Student: The target is an AMP-binding enzyme from Actinomycetes, possibly just one domain, and the binder is an 83-residue minibinder.

Target: MVDPETGLVSILGRLDSQVSVGGLKVDLTEVEYTVGTLRGVEAAVVVFDGAITAYLQLGERRDVARIEAELAQRLASYKRPRSVRILDQLPRTTTGKLVRDVTVLRKAAP

Starting design: SKLDMDLAEGGHEIVFFPEGFVQNIEKKDGKVTVTAVEEKNLGKDPEFYTRKTMSVKEYKKFVKEIDKYYDSLDYESAKKILQ

Computed backbone of the complex, before any changes:
Amino acid sequence: MVDPETGLVSILGRLDSQVSVGGLKVDLTEVEYTVGTLRGVEAAVVVFDGAITAYLQLGERRDVARIEAELAQRLASYKRPRSVRILDQLPRTTTGKLVRDVTVLRKAAP
Amino acid sequence: SKLDMDLAEGGHEIVFFPEGFVQNIEKKDGKVTVTAVEEKNLGKDPEFYTRKTMSVKEYKKFVKEIDKYYDSLDYESAKKILQ
């Protein structure tokens, strides 16, 4: 933890990324980092939409069973995304940034 | 709906239920396959898994049934719904 007000998101987790699950605090940025570093995950966005939901872009070798097992192993049940949705490509802005708008994400993964 | 009722072709979803089981949902060739397993049995022999392939209409009925019980649904009840 270095700087609470400057928005070094990759290092500090965003202040607005904290959610409560069963009375326990969960940092969505931390969950997103964990999910995004799994082998075979090309990109990940984690949001709270009534529950923790992860949207994953996987490479051509879509080993979903391994992703499933690793999520169960690496994250305590209360931190674990309730739903993981797998897409060929995550939506991005015209400048290439990942979209985090829940409405856009849900439409991309109907 | 807590499950994605309108899963697109090629769409794939993993759902971790609070009572400690996991569903893997895939739409392929116009059909939906749901595979359920207790978390403690992930990666074990196929006999620990319950699998059903259904039409889109059947899947929508399945989603409506599961959503009624989402927070309290255990594996044995999910297995009955899939059978």
């Amino acid at each position: 933890m270095v700087d609470p007000e400057t928005g070094l998101v990759s290092i500090l987790g965003r202040l607005d990324s904290q959610v409560s699950v069963g009375g326990l605090k969960v940092d969505l940025t931390e969950v997103e980092y964990t999910v995004g570093t799994l082998r075979g995950v090309e990109a990940a966005v984690v949001v709270f939409d009534g529950a923790i939901t992860a949207y994953l872009q996987l490479g051509e070798r879509r080993d979903v069973a391994r992703i499933e097992a690793e999520l169960a192993q690496r994250l305590a049940s209360y931190k674990r995304p309730r739903s993981v949705r797998i897409l060929d490509q995550l939506p991005r802005t015209t400048t290439g940034k990942l979209v985090r708008d829940v409405t856009v994400l849900r439409k991309a993964a109907p | 709906s807590k499950l994605d009722m309108d899963l697109a072709e090629g769409g794939h979803e993993i759902v971790f239920f609070p009572e400690g089981f996991v569903q893997n949902i895939e739409k392929k060739d116009g059909k939906v396959t749901v595979t359920a397993v207790e978390e403690k049995n992930l990666g074990k022999d196929p006999e620990f898994y319950t699998r059903k392939t259904m039409s889109v209409k059947e899947y929508k009925k399945f989603v409506k049934e599961i959503d009624k019980y989402y927070d309290s649904l255990d594996y044995e009840s999910a297995k009955k719904i899939l059978q």

How does the design sit?

Tutor: Every structure and binding verdict here is computed, with no experiment behind it. The binder's first strand pairs with a target strand, with backbone hydrogen bonds from binder His12, Ile14 and Phe16 to target Ile86, Val84 and Arg82, respectively. Their side chains reach toward a target helix carrying Val64, Glu68 and Leu71. Binder Glu13, Glu39 and Asp71 form salt bridges with target Arg85, Arg80 and Arg82, in that order.

Each step makes replacements in the incumbent, the best binder so far, and they carry forward only if they improve on it.

Student: The first step is E13D with V15S. Glu13 bridges to target Arg85 and hydrogen-bonds to Ser83, while Val15 grazes Arg82. What happens?

Tutor: Predicted binding is reduced. Asp13 keeps those contacts, Ser15 brushes target Arg82 and Ser83, and binder Asp4 gains a bridge to Arg85. The contacts don't explain the decline, though both new residues generally suit strands less well.

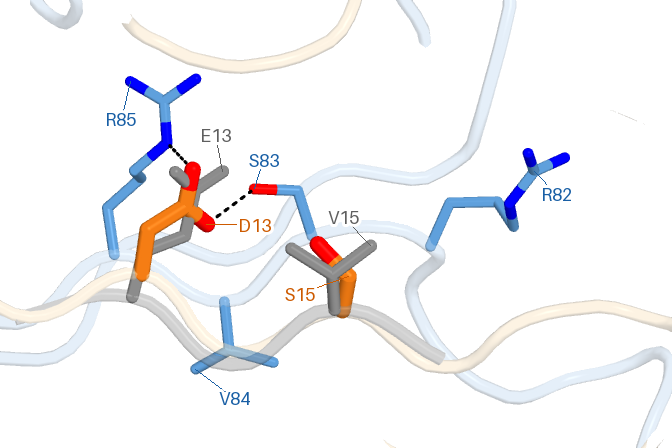
E13D and V15S near target Arg82, Ser83 and Arg85, with old side chains gray, new ones orange and target residues blue. Throughout, dashed lines are the polar contacts of just the one model drawn; only those that persist from model to model count as bonds in the text.

Student: What about F16I with Y70W? Phe16 rests against target Leu71 and Arg80, and Tyr70 against Arg82.

Tutor: This variant is predicted to bind far more weakly and has no reliable placement. Isoleucine may underfill the ring's space, or tryptophan may crowd Arg82.

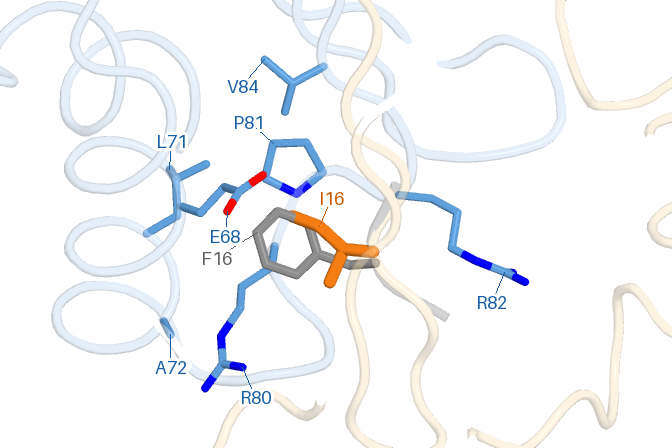
F16I near target Leu71, Arg80 and Arg82.

Student: Next come D6S and L7W. Asp6 skims target Pro110, and Leu7 has a backbone hydrogen bond to it.

Tutor: Predicted binding is reduced. Neither new residue holds a contact, binder Ala8 loses Pro110 too, and Pro18 leaves target Arg82. The bulky tryptophan may rearrange the loop.

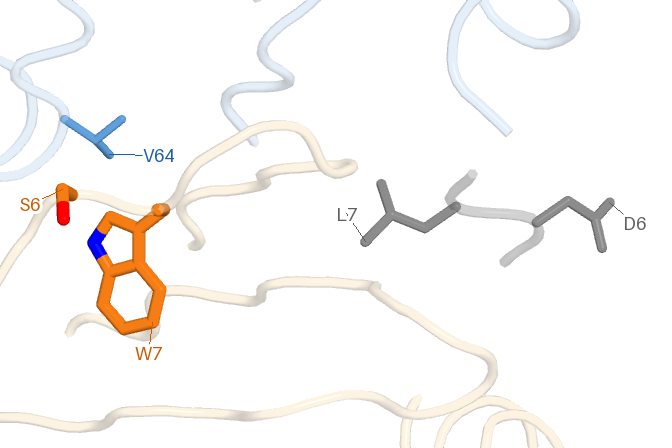
L7W and D6S with target Val64, the old binder overlaid on the new pose.

Student: And E13R with F16H? These positions face target Arg85 and Leu71, respectively.

Tutor: Predicted binding is sharply reduced, leaving the pose uncertain. Arginine would put a positive charge beside Arg85, and histidine is smaller and more polar than phenylalanine. Either could be responsible.

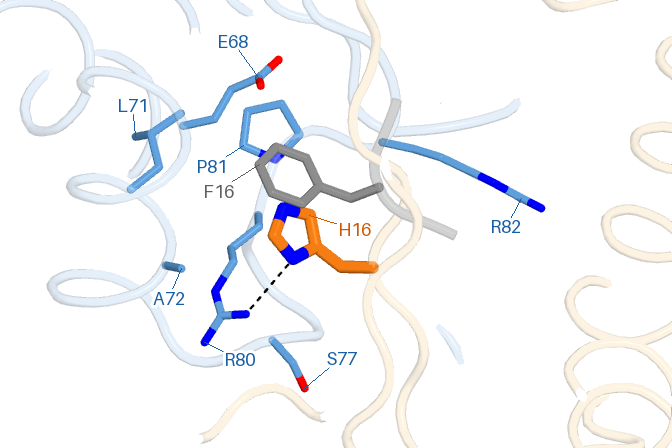
F16H near target Leu71, Arg80 and Arg82.

Student: L7V and F16L change the residue bonded to target Pro110 and the ring against Leu71. How do they fare?

Tutor: The pair is predicted to bind much more weakly, with no trustworthy arrangement. Leucine is hydrophobic, so the flat ring itself may matter, although Val7 could contribute.

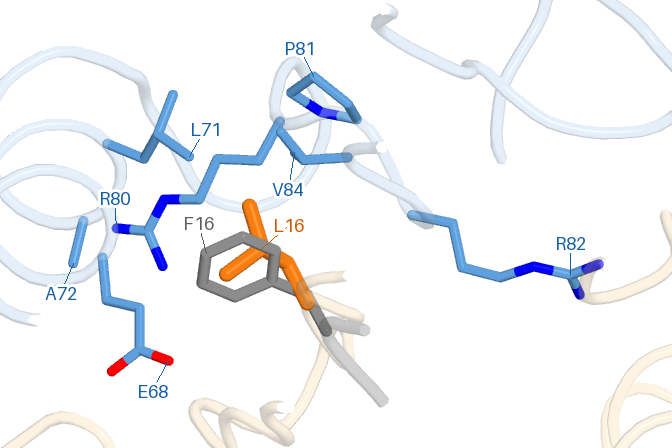
F16L near target Leu71, Arg80 and Val84.

Student: E19K and E47S replace loop glutamates that have no lasting target contact. What follows?

Tutor: Predicted binding is improved, making this the incumbent. Neither new residue engages the target, and binder Pro18 and Asp71 lose their hold on target Arg82. The contacts don't account for the gain.

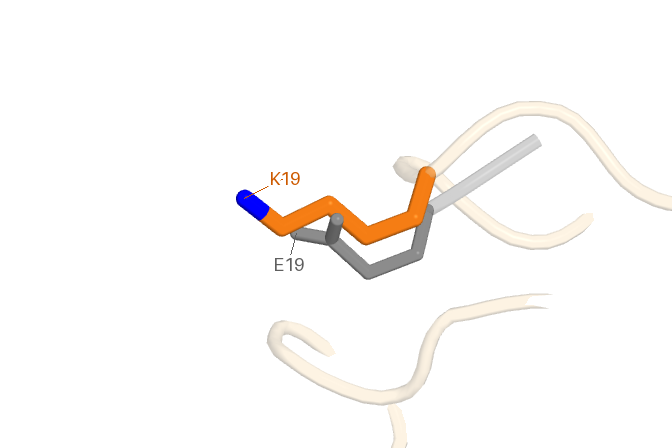
E19K, with no target residue close enough to draw.

Student: Now N24Q with Y70F. Asn24 lightly touches target Val64 and Glu68, and Tyr70 lies against Arg82.

Tutor: Predicted binding is greatly reduced, and the placement becomes unreliable. An extra methylene and a missing hydroxyl look minor, but the amide's reach or tyrosine's polarity may be important.

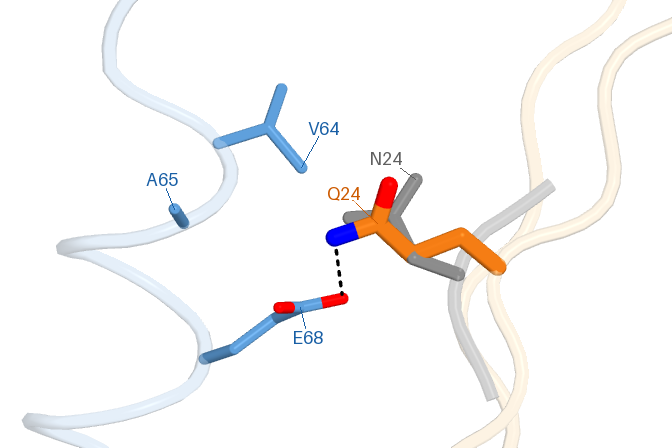
N24Q near target Val64, Ala65 and Glu68.

Student: What of F16D with E39Y? Phe16 meets target Leu71 and Arg80, and Glu39 bridges to that same arginine.

Tutor: They are predicted to bind far more weakly, without a credible pose. Aspartate would bring charge to a hydrophobic contact, while tyrosine cannot make the salt bridge.

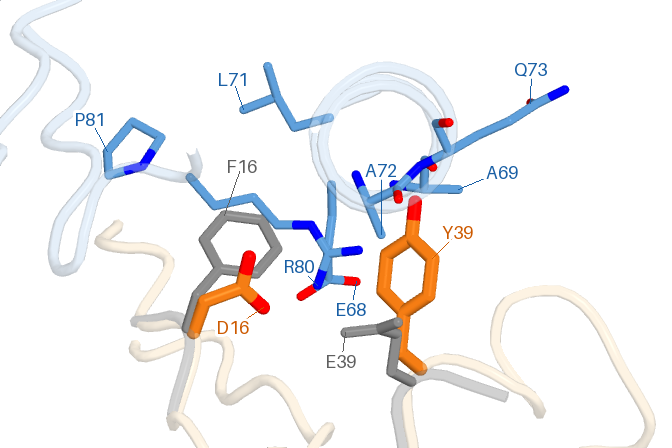
F16D and E39Y overlaid on the earlier pose, near target Leu71, Ala72 and Arg80.

Student: Suppose E39Y comes with L42V instead? Leu42 leans on target Glu68.

Tutor: Predicted binding is again heavily reduced, with the position unresolved. Losing the Arg80 bridge may be costly even with Phe16 intact, but valine might also fall short of the target helix.

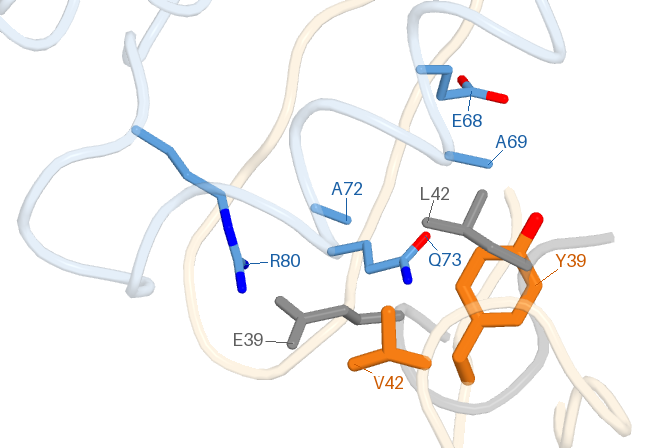
L42V and E39Y overlaid on the earlier pose, near target Glu68, Ala69 and Arg80.

Student: Then there is I14F with E39G. Ile14 nestles among target Val64, Glu68 and Val84, and Glu39 pairs with Arg80.

Tutor: This one is predicted to bind much more weakly, and no dependable complex emerges. A ring may be too large for that niche, and glycine removes the charge while probably loosening its loop.

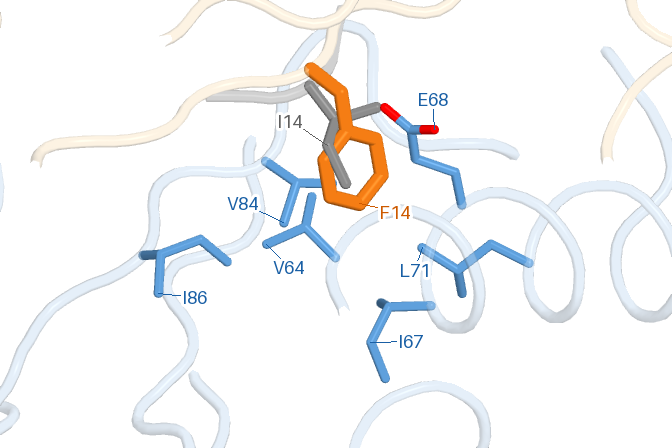
I14F near target Val64, Glu68 and Val84.

Student: How about E39F and Y70V, at the contacts with target Arg80 and Arg82?

Tutor: Predicted binding is steeply reduced, with no firm placement. Both arginines stand to lose a partner, one an opposite charge and the other an aromatic face.

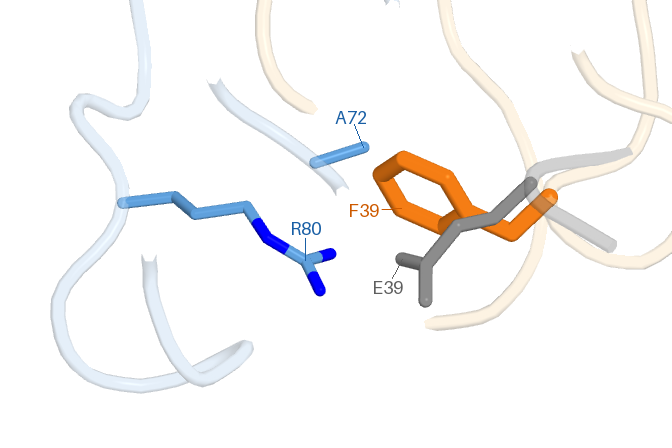
E39F overlaid on the earlier pose, near target Ala72 and Arg80.

Student: The next step combines I14T and V22I. Both old residues touch target Glu68, and Ile14 also reaches Val64 and Val84.

Tutor: The variant is predicted to bind far more weakly, and its pose shifts. Ile22 still touches Glu68. Thr14 hydrogen-bonds to Glu68 and keeps the backbone bond to Val84, but loses the side-chain packing with both valines. The polar bond seems poor compensation, though Ile22 may share the blame.

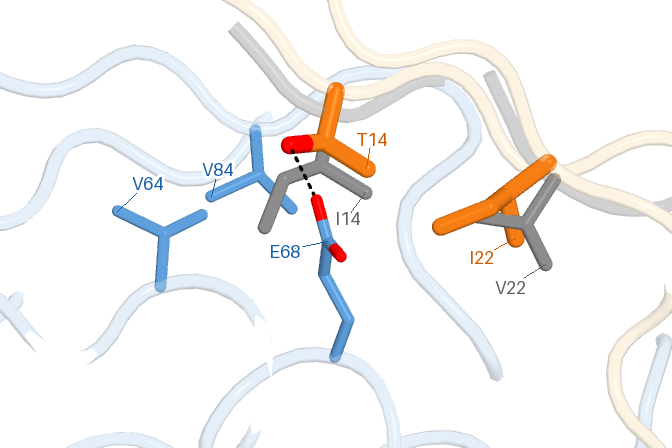
I14T and V22I near target Val64, Glu68 and Val84.

Student: And L3F with F16A? Leu3 has no regular partner, while Phe16 covers target Leu71.

Tutor: Predicted binding is drastically reduced, and the binder cannot be placed with confidence. Alanine would leave the ring's space mostly empty, a likelier cause than the change at position 3.

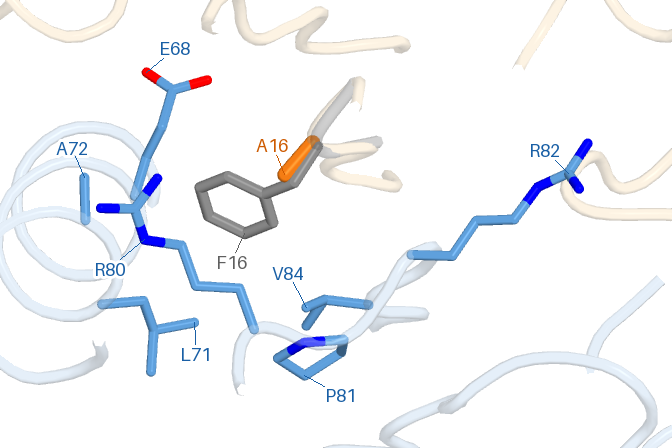
F16A overlaid on the earlier pose, near target Leu71, Arg80 and Arg82.

Student: L7Y and P18L come next. In the incumbent, Leu7 only grazes target Pro110, and Pro18 grazes Ser77.

Tutor: Together they are predicted to bind much more weakly, with the pose in doubt. Such faint contacts explain little. Proline may shape the turn following the first strand.

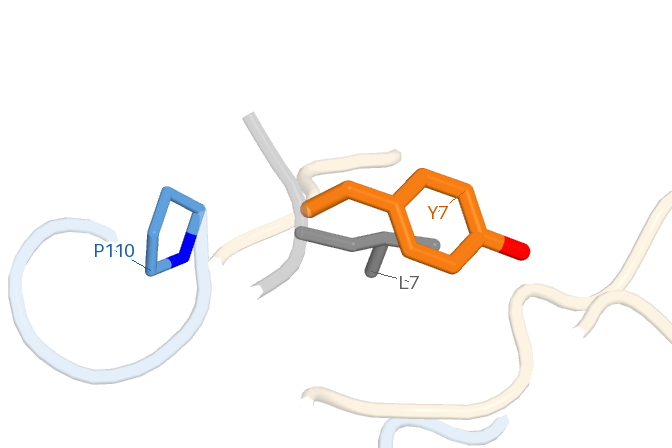
L7Y overlaid on the earlier pose, near target Pro110.

Student: What about V15A with D67E? Val15 brushes target Arg82, and Asp67 currently forms a salt bridge with it.

Tutor: Predicted binding is reduced. Ala15 and Glu67 only skim Arg82, so the bridge is gone, although binder Lys2 gains a hydrogen bond to target Arg85. Glutamate's extra length may misplace the charge, and alanine, like serine earlier, may support the strand less well.

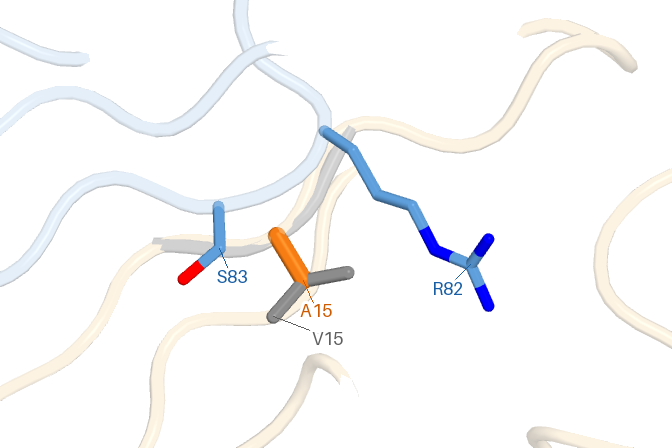
V15A near target Arg82 and Ser83.

Student: Here is I14F with S72E. Ile14 sits by target Val64 and Val84, and Ser72 has no persistent contact.

Tutor: It is predicted to bind far more weakly, with no convincing pose. Phe14 has now appeared in two large declines with different companions, which suggests crowding without proving it.

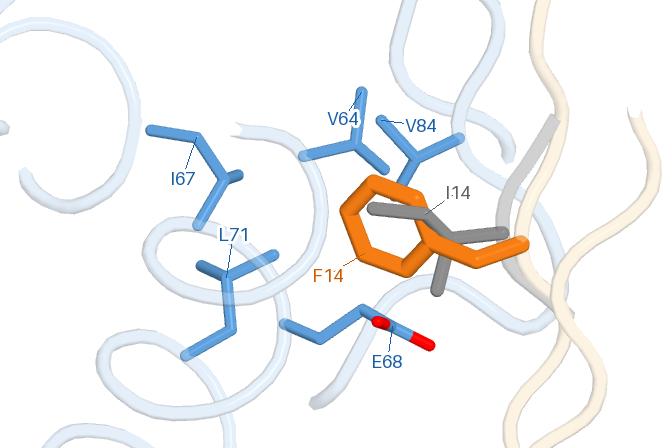
I14F near target Val64, Glu68 and Val84.

Student: And D4N with A8G? Neither old residue keeps a target contact in the incumbent.

Tutor: Predicted binding is improved, and both join the incumbent. Gly8 makes a backbone hydrogen bond with target Pro110, and Asn4 brushes Arg85 and Pro110. Binder Lys2 now lies against target Arg82, and Leu42 reaches Ala69. Glycine's flexibility may help the loop settle, though either replacement could drive the gain.

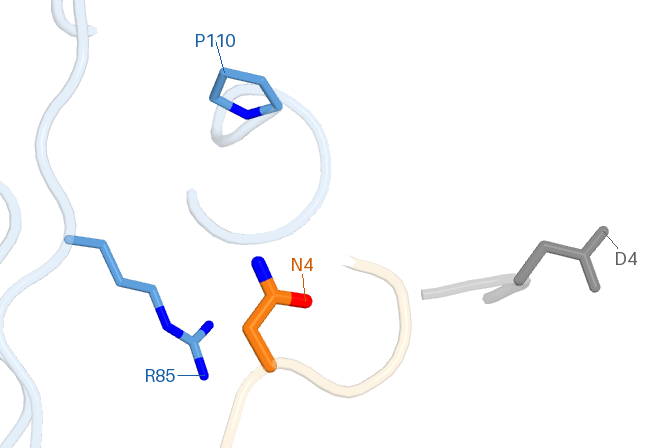
D4N near target Arg85 and Pro110, the old binder overlaid on the new pose.

Student: K2S and F16K alter that contact with target Arg82 and the ring against Leu71. What is the result?

Tutor: Predicted binding is severely reduced, and the placement is uncertain. Lys16 would put positive charge by target Arg80 and Arg82 while removing the ring, and Ser2 may lack lysine's reach.

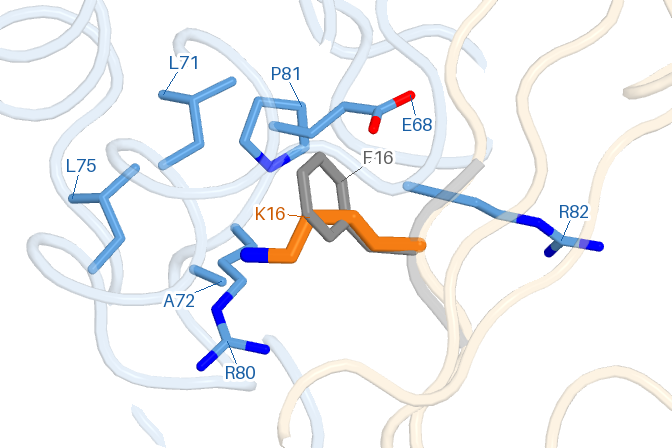
F16K overlaid on the earlier pose, near target Leu71, Arg80 and Arg82.

Student: What about D6E with K27R? Neither Asp6 nor Lys27 stays in touch with the target.

Tutor: This variant is predicted to bind more tightly and becomes the incumbent. Glu6 just reaches target Pro110, and Arg27 has no stable contact, so the reason is unclear.

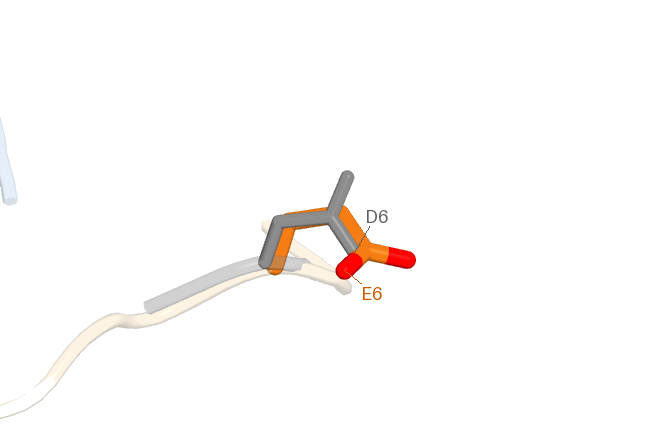
D6E, with no target residue close enough to draw.

Student: Which design comes out best overall?

Tutor: That last one, carrying D4N, D6E, A8G, E19K, K27R and E47S. Its predicted binding is greatly improved over the start, and its interface is modelled with confidence.

Final design: SKLNMELGEGGHEIVFFPKGFVQNIERKDGKVTVTAVEEKNLGKDPSFYTRKTMSVKEYKKFVKEIDKYYDSLDYESAKKILQ

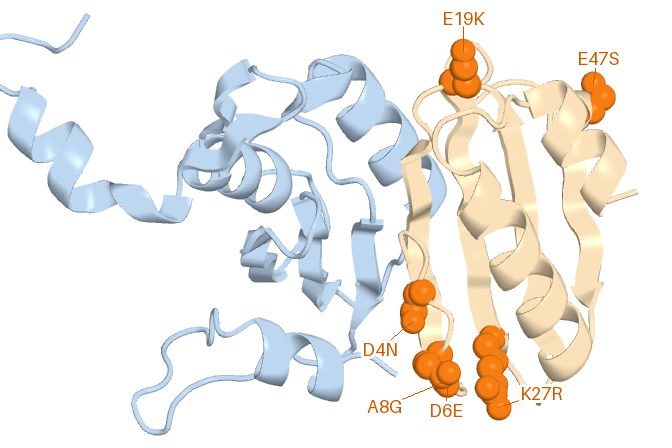
The final complex, with the target pale blue, the binder pale orange and side chains that differ from the start as orange spheres.

Student: So what does this target want from a binder?

Tutor: The predictions favor keeping the paired strand, though with replacements always made in pairs, each preference is an inference. Along it, binder His12 meets target Val64 and Ile86, acidic Glu13 faces Arg85, branched hydrophobic Ile14 fits by Val64 and Val84, and aromatic Phe16 covers Leu71 and Arg80.

Around that strand, they favor acidic Glu39 for target Arg80, Tyr70 against Arg82, and a short acid at binder position 67. Binder Val22 and Leu42 rest on target Glu68, and Asn24 hydrogen-bonds to it.

They disfavor losing the phenylalanine at binder position 16, a ring or polar group at 14, losing the charge at 39, and shrinking Val15. The predicted gains come from the periphery, including the loop where binder Gly8 meets target Pro110, with the central side chains left intact.